Edits to a minibinder against an ANTAR domain-containing protein from Rhodococcus pyridinivorans

Target sequence: MTESHDPTPDAWALRDRDLIATAKGIVMLRENIDADRAVQRLLELSTQRRITVQELAAEIVASTYNETV

Starting binder sequence: SREAEEIRRAIDEILSMIGDAIRNGPTREKLDEVVEKIKAVADRLGLPKLRENTENVVKNAGDDLEALLGALNLIALRVRKAFREMQ

The predicted pose of the binder on its target:
Amino acid sequence: MTESHDPTPDAWALRDRDLIATAKGIVMLRENIDADRAVQRLLELSTQRRITVQELAAEIVASTYNETV
Amino acid sequence: SREAEEIRRAIDEILSMIGDAIRNGPTREKLDEVVEKIKAVADRLGLPKLRENTENVVKNAGDDLEALLGALNLIALRVRKAFREMQ
């Protein structure tokens, strides 16, 4: 199921059911690392911040798309 | 200009294809097409860093199509932003 905080039409970030996969792609791009290493990076960061991977992914997606809009 | 309008339509098409892949699930064929279209637009706009980023995420994603889709979406948004700033 997708997040339903703001159901605007067709924006993938606003209808994203898979925030972790999206955050993985963002980290992959930002750090120029492969997908497996990006997963490890997300797990490291979530542990350091003492939040779930889901919470971290949502933060990464929101902050990144606020910058590009 | 006519060229700017053509580029705008190409960017809109790229974003539409990405939206479709998000809704329906990515396939290798669809994402390869998106990659080629992004590279073509980056070339027309003179954005070699965005072209390079595209090639790098394809290599780095391997078979992880969901990760590739997320990275390509961000690149496409950056291409659109760069294009708009050139206007």

All structures and effects described here came from a computational model and, however plausible, were not confirmed by measurement.

1. The first design carried A21L, in binder helix 1, and its predicted affinity was essentially unchanged. Neither alanine nor the larger leucine made lasting contact with the target. The starting sequence remained the incumbent, the best design so far and the basis for the next edit.

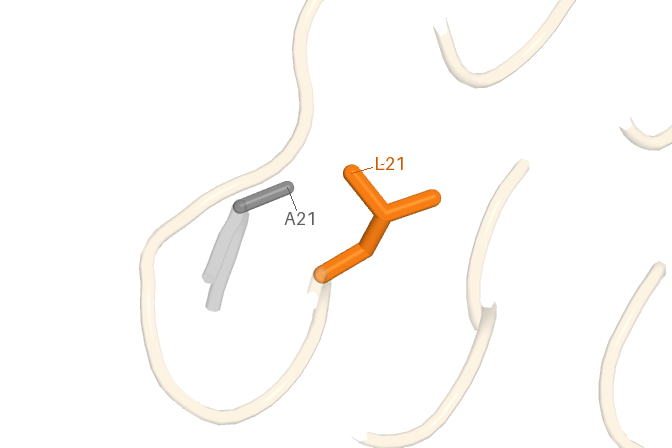
A21L, with no target residue near enough to draw; close-ups show the old side chain in gray, the new one in orange and target residues in blue. Dashes in these pictures mark polar contacts in a single prediction; a bond that most other predictions lack is treated as absent in the text.

2. With I22V, D64L, A67D and N73M, the binder was predicted to bind more weakly, and no reliable placement emerged. Its loop residue D64 had formed a salt bridge with target K24, which leucine could not replace. Binder A67, in helix 4, had rested against target K24 and M28, where a carboxylate might be costly to bury. Either loss was plausible, but the edits were not separated.

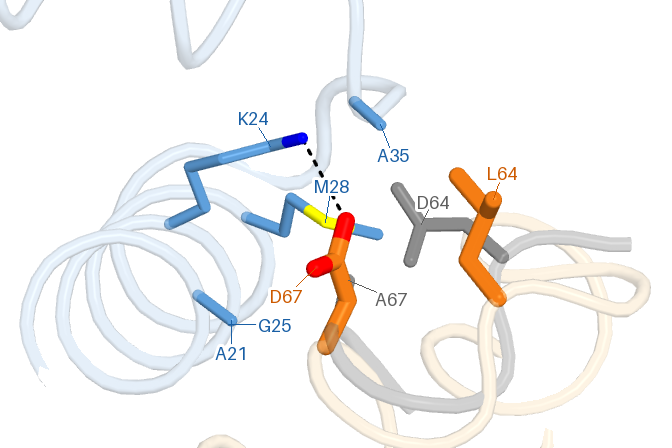
A67D and D64L, with target A21, K24, G25, M28 and A35.

3. The edits I22W, N56Y, N60H and K81L lowered predicted affinity and left the binding arrangement uncertain. In binder helix 3, N60 had hydrogen-bonded to target N32 and lain against I33 and D34. Histidine may have fitted that target loop less well than the compact amide, although the other edits could also have been responsible.

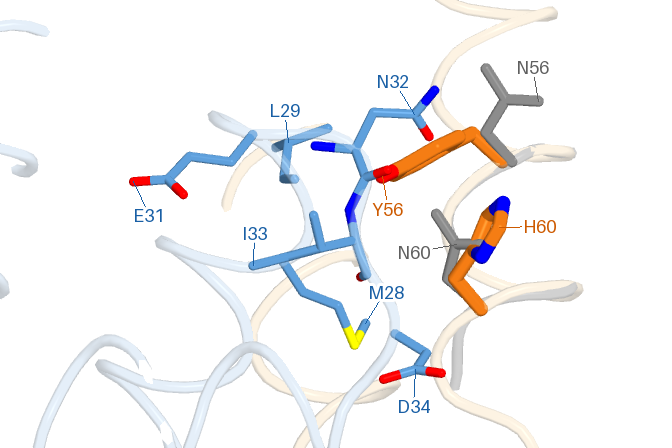
N60H and N56Y laid onto the earlier design's pose, with target M28, N32, I33 and D34.

4. Combining S16A, A67V, N73K and L77R left computed binding about level. Valine kept alanine's contacts with target K24 and M28. In helix 4, binder K73 reached target W12, D16 and T22, while binder R77 formed a salt bridge with target D10 and a hydrogen bond to the P9 backbone. The cost of stripping water from these charges may have offset their new interactions. The incumbent stayed.

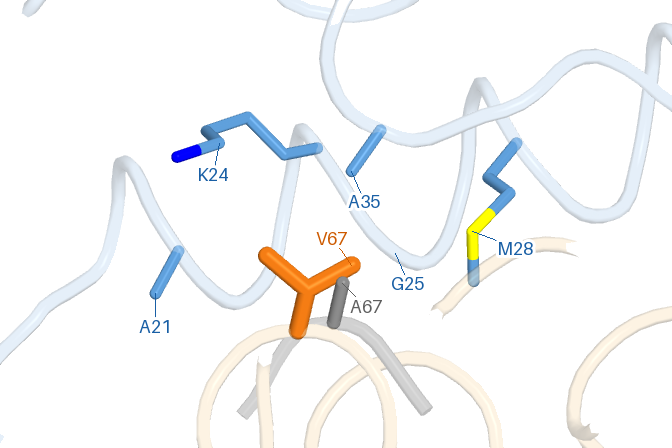
A67V, with target A21, K24, G25, M28 and A35.

5. For R23K, A67D, A71T and R78Y, predicted affinity decreased sharply, and the model could not settle on a complex. Binder A67 and A71 had presented small methyl groups to the target helix, the first at K24 and M28, the second at G25. Larger, polar replacements could have disrupted that close approach, though neither was tested alone.

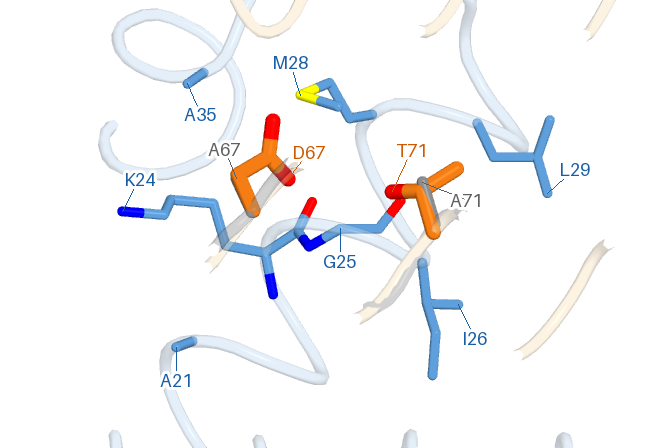
A67D and A71T laid onto the earlier design's pose, with target K24, G25, M28 and L29.

6. The single edit G70A was predicted to improve binding greatly. Glycine in binder helix 4 had only grazed target G25; alanine nestled against target T22 and made a backbone hydrogen bond with target Y65. Binder N56 also gained contact with target N32. The added methyl probably filled a small gap, and alanine's stronger helix preference may have steadied the binding surface. This design became the incumbent.

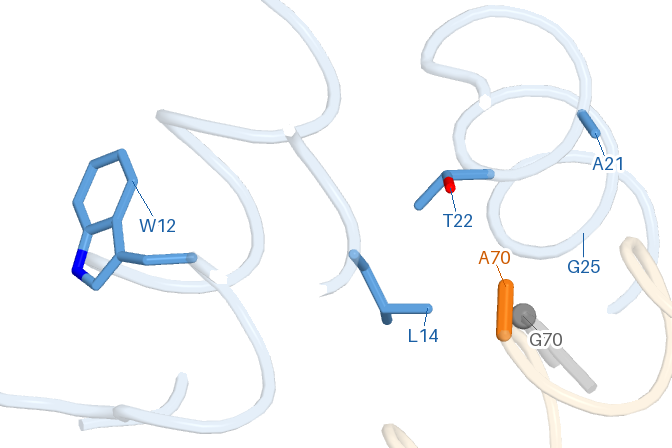
G70A, with target L14, A21, T22 and G25.

7. With S16A and N73Y added, computed binding went up. Binder position 16 made no lasting contact before or after. At position 73, asparagine had scarcely reached target Y65, whereas tyrosine lay against target D10, A11, L14 and Y65 and hydrogen-bonded to the P7 backbone. Binder E66 and L69 also met target R17 and L14, respectively. A ring bearing a hydroxyl seemed suited to this partly nonpolar surface, but its contribution was not isolated. Both edits were carried forward.

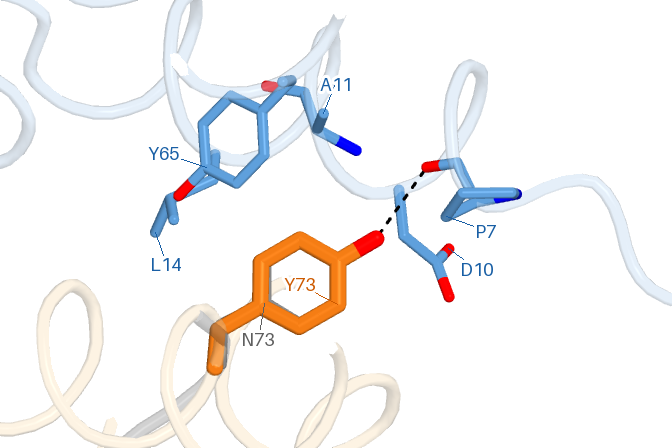
N73Y, with target P7, D10, A11, L14 and Y65.

8. L77M made no appreciable difference to predicted affinity. Leucine in binder helix 4 had touched target P7 and Y65, and methionine touched T8 instead. Binder L15 picked up target P7, and binder R80 formed a salt bridge with target D6. Contacts along the target's N-terminal loop were apparently exchanged at little net gain, and the incumbent was retained.

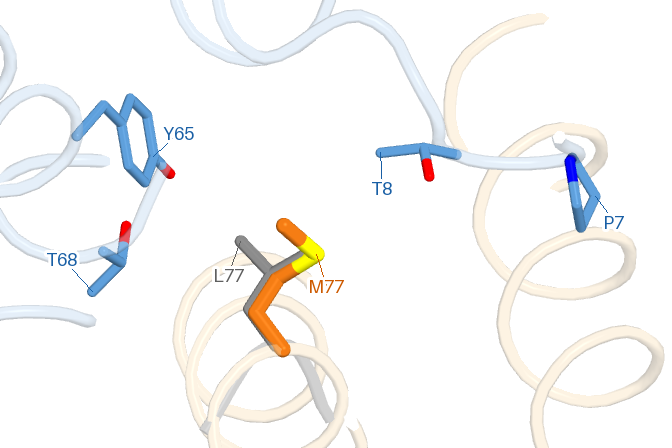
L77M, with target P7, T8, Y65 and T68.

9. The design bearing V57E, L74K, L77R and R80K was predicted to bind far more weakly and had no dependable binding geometry. Binder V57 had covered target M28 and L29, and binder L74 had met target L29, T64 and Y65. Placing charges on this largely hydrophobic patch was a likely cause, although the edits could not be judged separately.

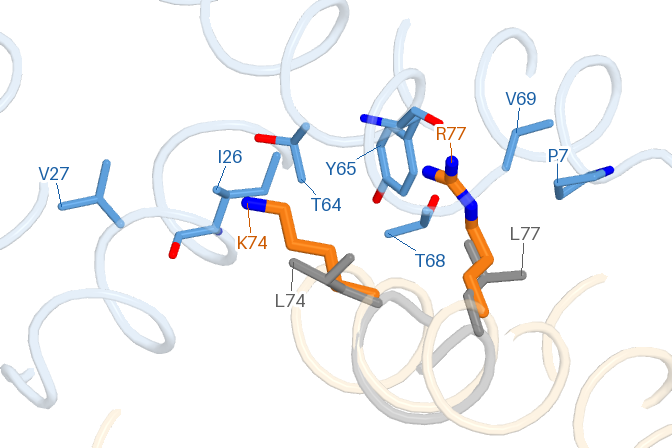
L74K and L77R laid onto the earlier design's pose, with target P7, I26, T64, Y65 and T68.

10. After N53D, in binder helix 3, computed binding held steady. Aspartate lay against target L29 as the similarly shaped asparagine had, and binder L15 gained contact with target P7. The charge appeared to be tolerated, perhaps because it could still reach water. The incumbent did not change.

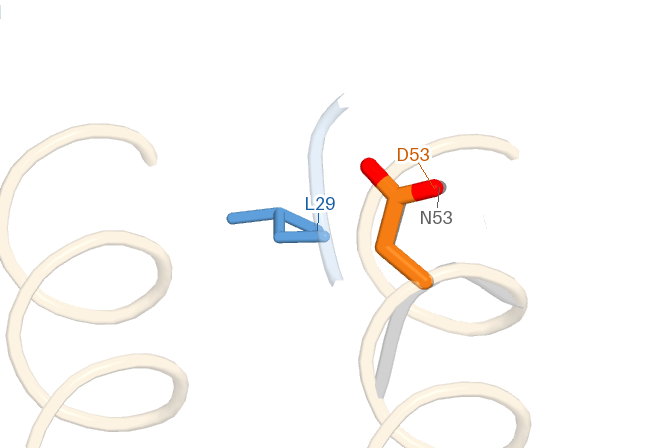
N53D, with target L29.

11. Together, A70L and L74Q were predicted to impair binding severely, and the complex was no longer well defined. Leucine may have overfilled the space beside target T22 that binder A70 had occupied. Glutamine, meanwhile, put a polar amide where binder L74 had met target L29, T64 and Y65. Crowding, lost hydrophobic contact or both could have accounted for the result.

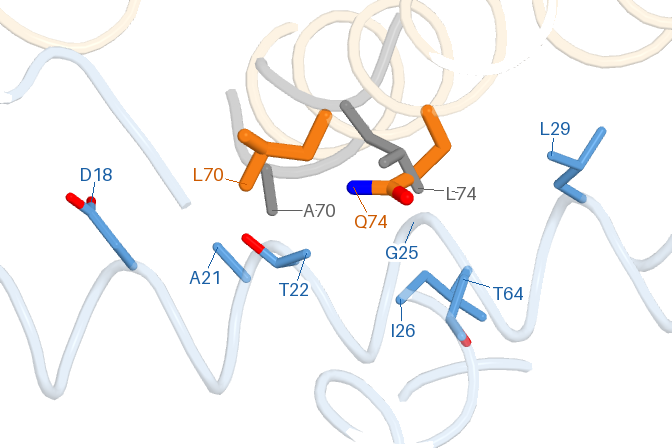
L74Q and A70L, with target T22, G25, I26, L29 and T64.

12. With A21L, N53D, L77M and R78H, predicted affinity was higher. Binder M77 traded leucine's contacts with target P7 and Y65 for T8 and T68, D53 stayed against target L29, and L21 and H78 only brushed target R17 and L29, respectively. Binder L15 gained target P7, while binder E66 lost its close fit against target R17. The first three edits had each been neutral alone, and R78H was never tested singly, so the source of the gain remained unclear. All four entered the new incumbent.

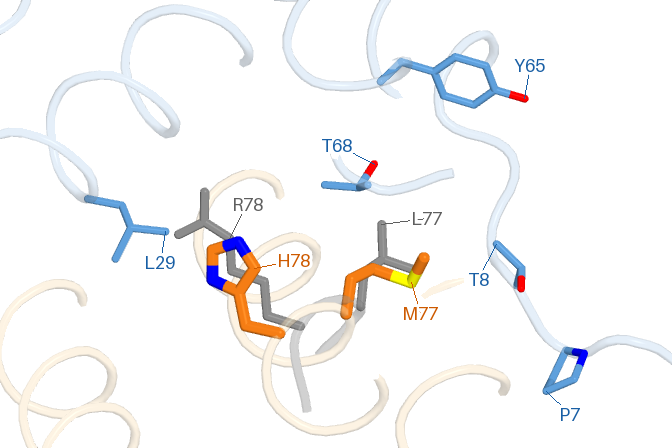
L77M and R78H, with target P7, T8, L29, Y65 and T68.

13. L15V, in binder helix 1, sent computed binding steeply down. Valine kept leucine's contacts with target P7 and P9 and added T8, and binder I22 gained P9. However, binder D12 lost target P7 and binder M77 lost target T8. The shorter, β-branched residue may have shifted the target loop or weakened its own helix, but the contacts did not explain so large an effect. Leucine was kept.

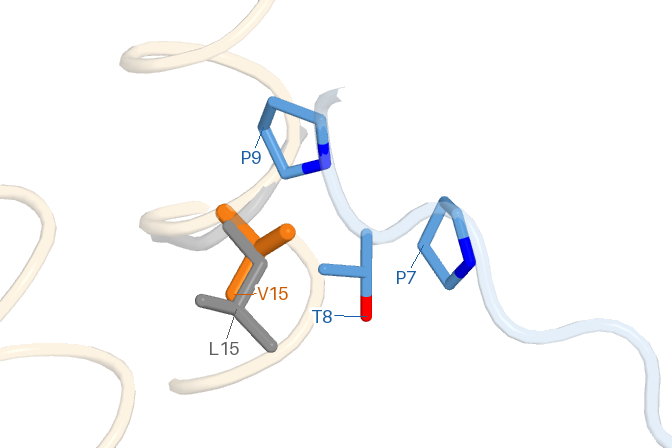
L15V, with target P7, T8 and P9.

14. The pair A16L and L74M was predicted to bind more weakly than the incumbent. Binder L16 pressed against target P7, which alanine had only skimmed, and binder M74 retained leucine's contacts with target I26, L29 and T64. Binder I22 also gained target P9. The contacts offered no clear reason for the decline, though methionine's greater flexibility could have carried a cost.

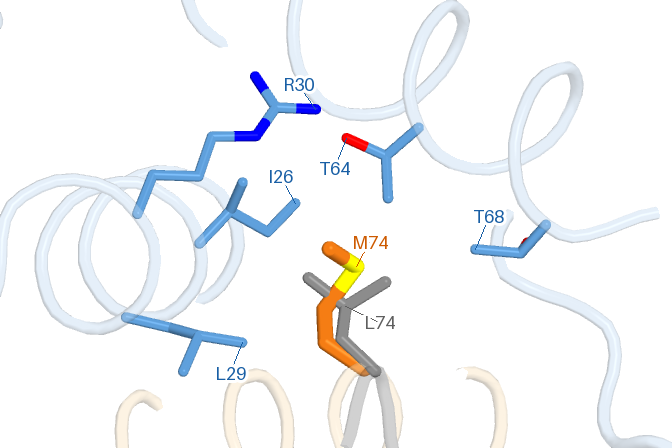
L74M, with target I26, L29, T64 and T68.

15. Predicted affinity was much lower with L15F and V57A. Phenylalanine lost leucine's contacts with target P7 and P9, while alanine gave up valine's contact with target L29 and merely grazed M28. Binder N56, A71 and Y73 also lost target N32, G25 and A11, respectively, although binder M77 gained target Y65. A poorly fitting ring and an undersized side chain may both have loosened the interface.

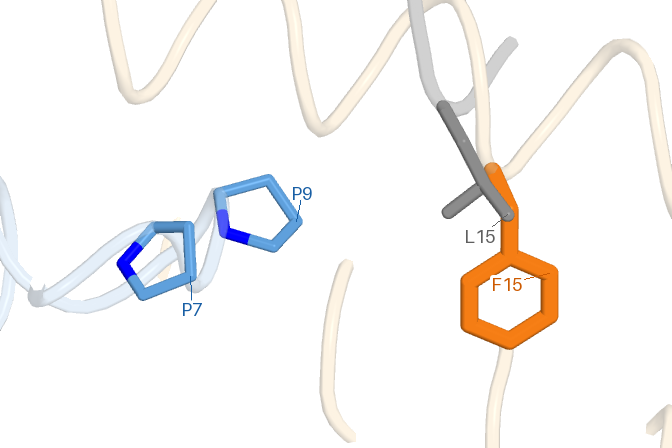
L15F, with target P7 and P9.

16. R23Q with D53L was predicted to impair binding. Binder position 23 remained at the fringe of target R17, and position 53 still touched target L29, but binder N56 lost target N32 and binder M77 lost target T68. A hydrophobic partner for target L29 thus brought no evident benefit in this pairing, and the local contacts did not reveal which edit was responsible.

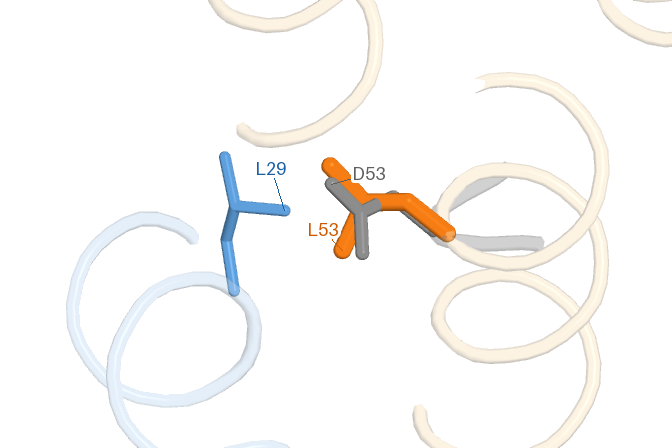
D53L, with target L29.

17. For G19L, D53S, Y73R and R80M, computed binding went down markedly. Binder Y73 had hydrogen-bonded to the target P9 backbone and touched P9, A11 and L14; arginine reached only target Y65. Methionine forfeited binder R80's salt bridge to target D6 and hydrogen bond to T8. Binder S53 hardly reached target L29, L19 found no lasting partner, and D12 and L15 lost the target prolines. This broad release of the target's N-terminal segment probably underlay the decline.

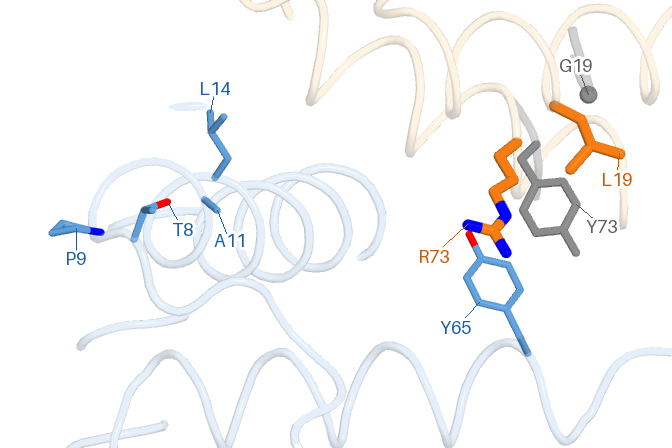
Y73R and G19L, with target T8, P9, A11, L14 and Y65.

18. The combination of P26E, D53Y, A67N and R80N produced a large decrease in predicted affinity, with no trustworthy model of the complex. Asparagine at binder position 67 introduced a polar group where alanine had met target M28, and at position 80 it lacked the charge for the salt bridge to target D6. Added bulk beside target L29 or the loss of the binder's loop proline might also have mattered.

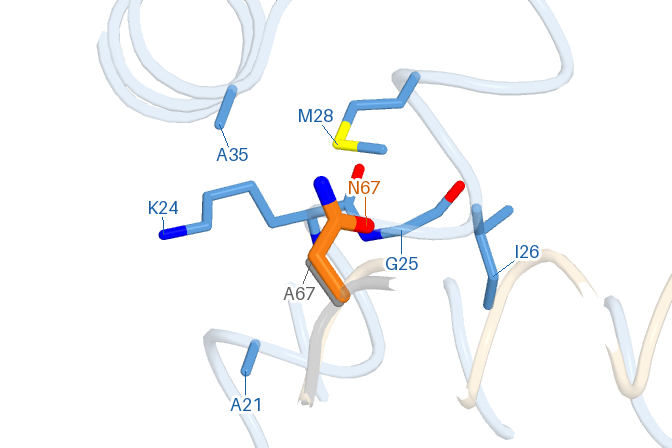
A67N laid onto the earlier design's pose, with target K24, G25, M28 and A35.

Design 12 was the best overall, carrying S16A, A21L, N53D, G70A, N73Y, L77M and R78H. It was predicted to bind far more tightly than the starting sequence, and its interface was modelled with confidence.

Final binder sequence: SREAEEIRRAIDEILAMIGDLIRNGPTREKLDEVVEKIKAVADRLGLPKLREDTENVVKNAGDDLEALLAALYLIAMHVRKAFREMQ

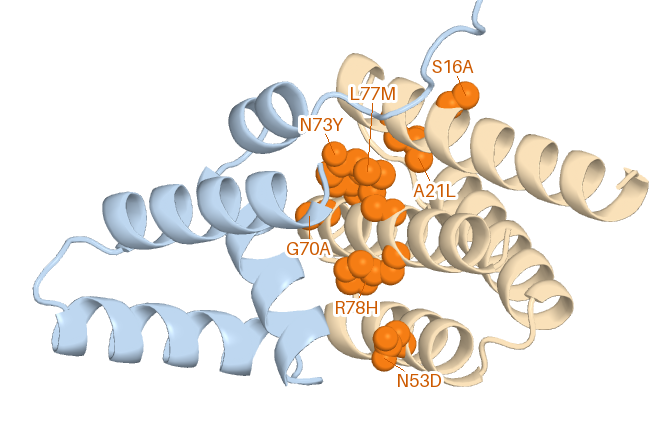
The whole final complex, with the target in pale blue, the binder in pale orange and the side chains that differ from the start as orange spheres.

The predictions favored small, nonpolar side chains where binder helix 4 met the target helix: A70 against target T22, A71 against G25 and A67 against M28. Alanine in place of glycine at position 70 was the only gain traced to one edit, and valine was tolerated at 67. Beside these, the preferred designs had branched hydrophobic residues, with binder V57, L74 and I75 around target L29, and L74 also reaching I26 and T64. Asparagine or aspartate served at binder position 53.

Along the target's N-terminal segment, the predictions favored leucine at binder position 15 against P7 and P9, and tyrosine at 73 against P9, A11 and L14, with a hydrogen bond to the target backbone. Leucine or methionine suited binder position 77. The polar contacts of the best design included binder N60 with the target loop at N32, and salt bridges from binder D64, E66 and R80 to target K24, R17 and D6, respectively.

The predictions disfavored shortening binder L15 to valine and, on the weaker evidence of combined edits, an aromatic ring at 15, bulk at 70, polar or charged groups at 57, 67, 71 and 74, and replacement of N60, D64 or R80. Additional contacts alone did not ensure higher predicted affinity; the size and chemistry of each side chain apparently had to match the surface it faced.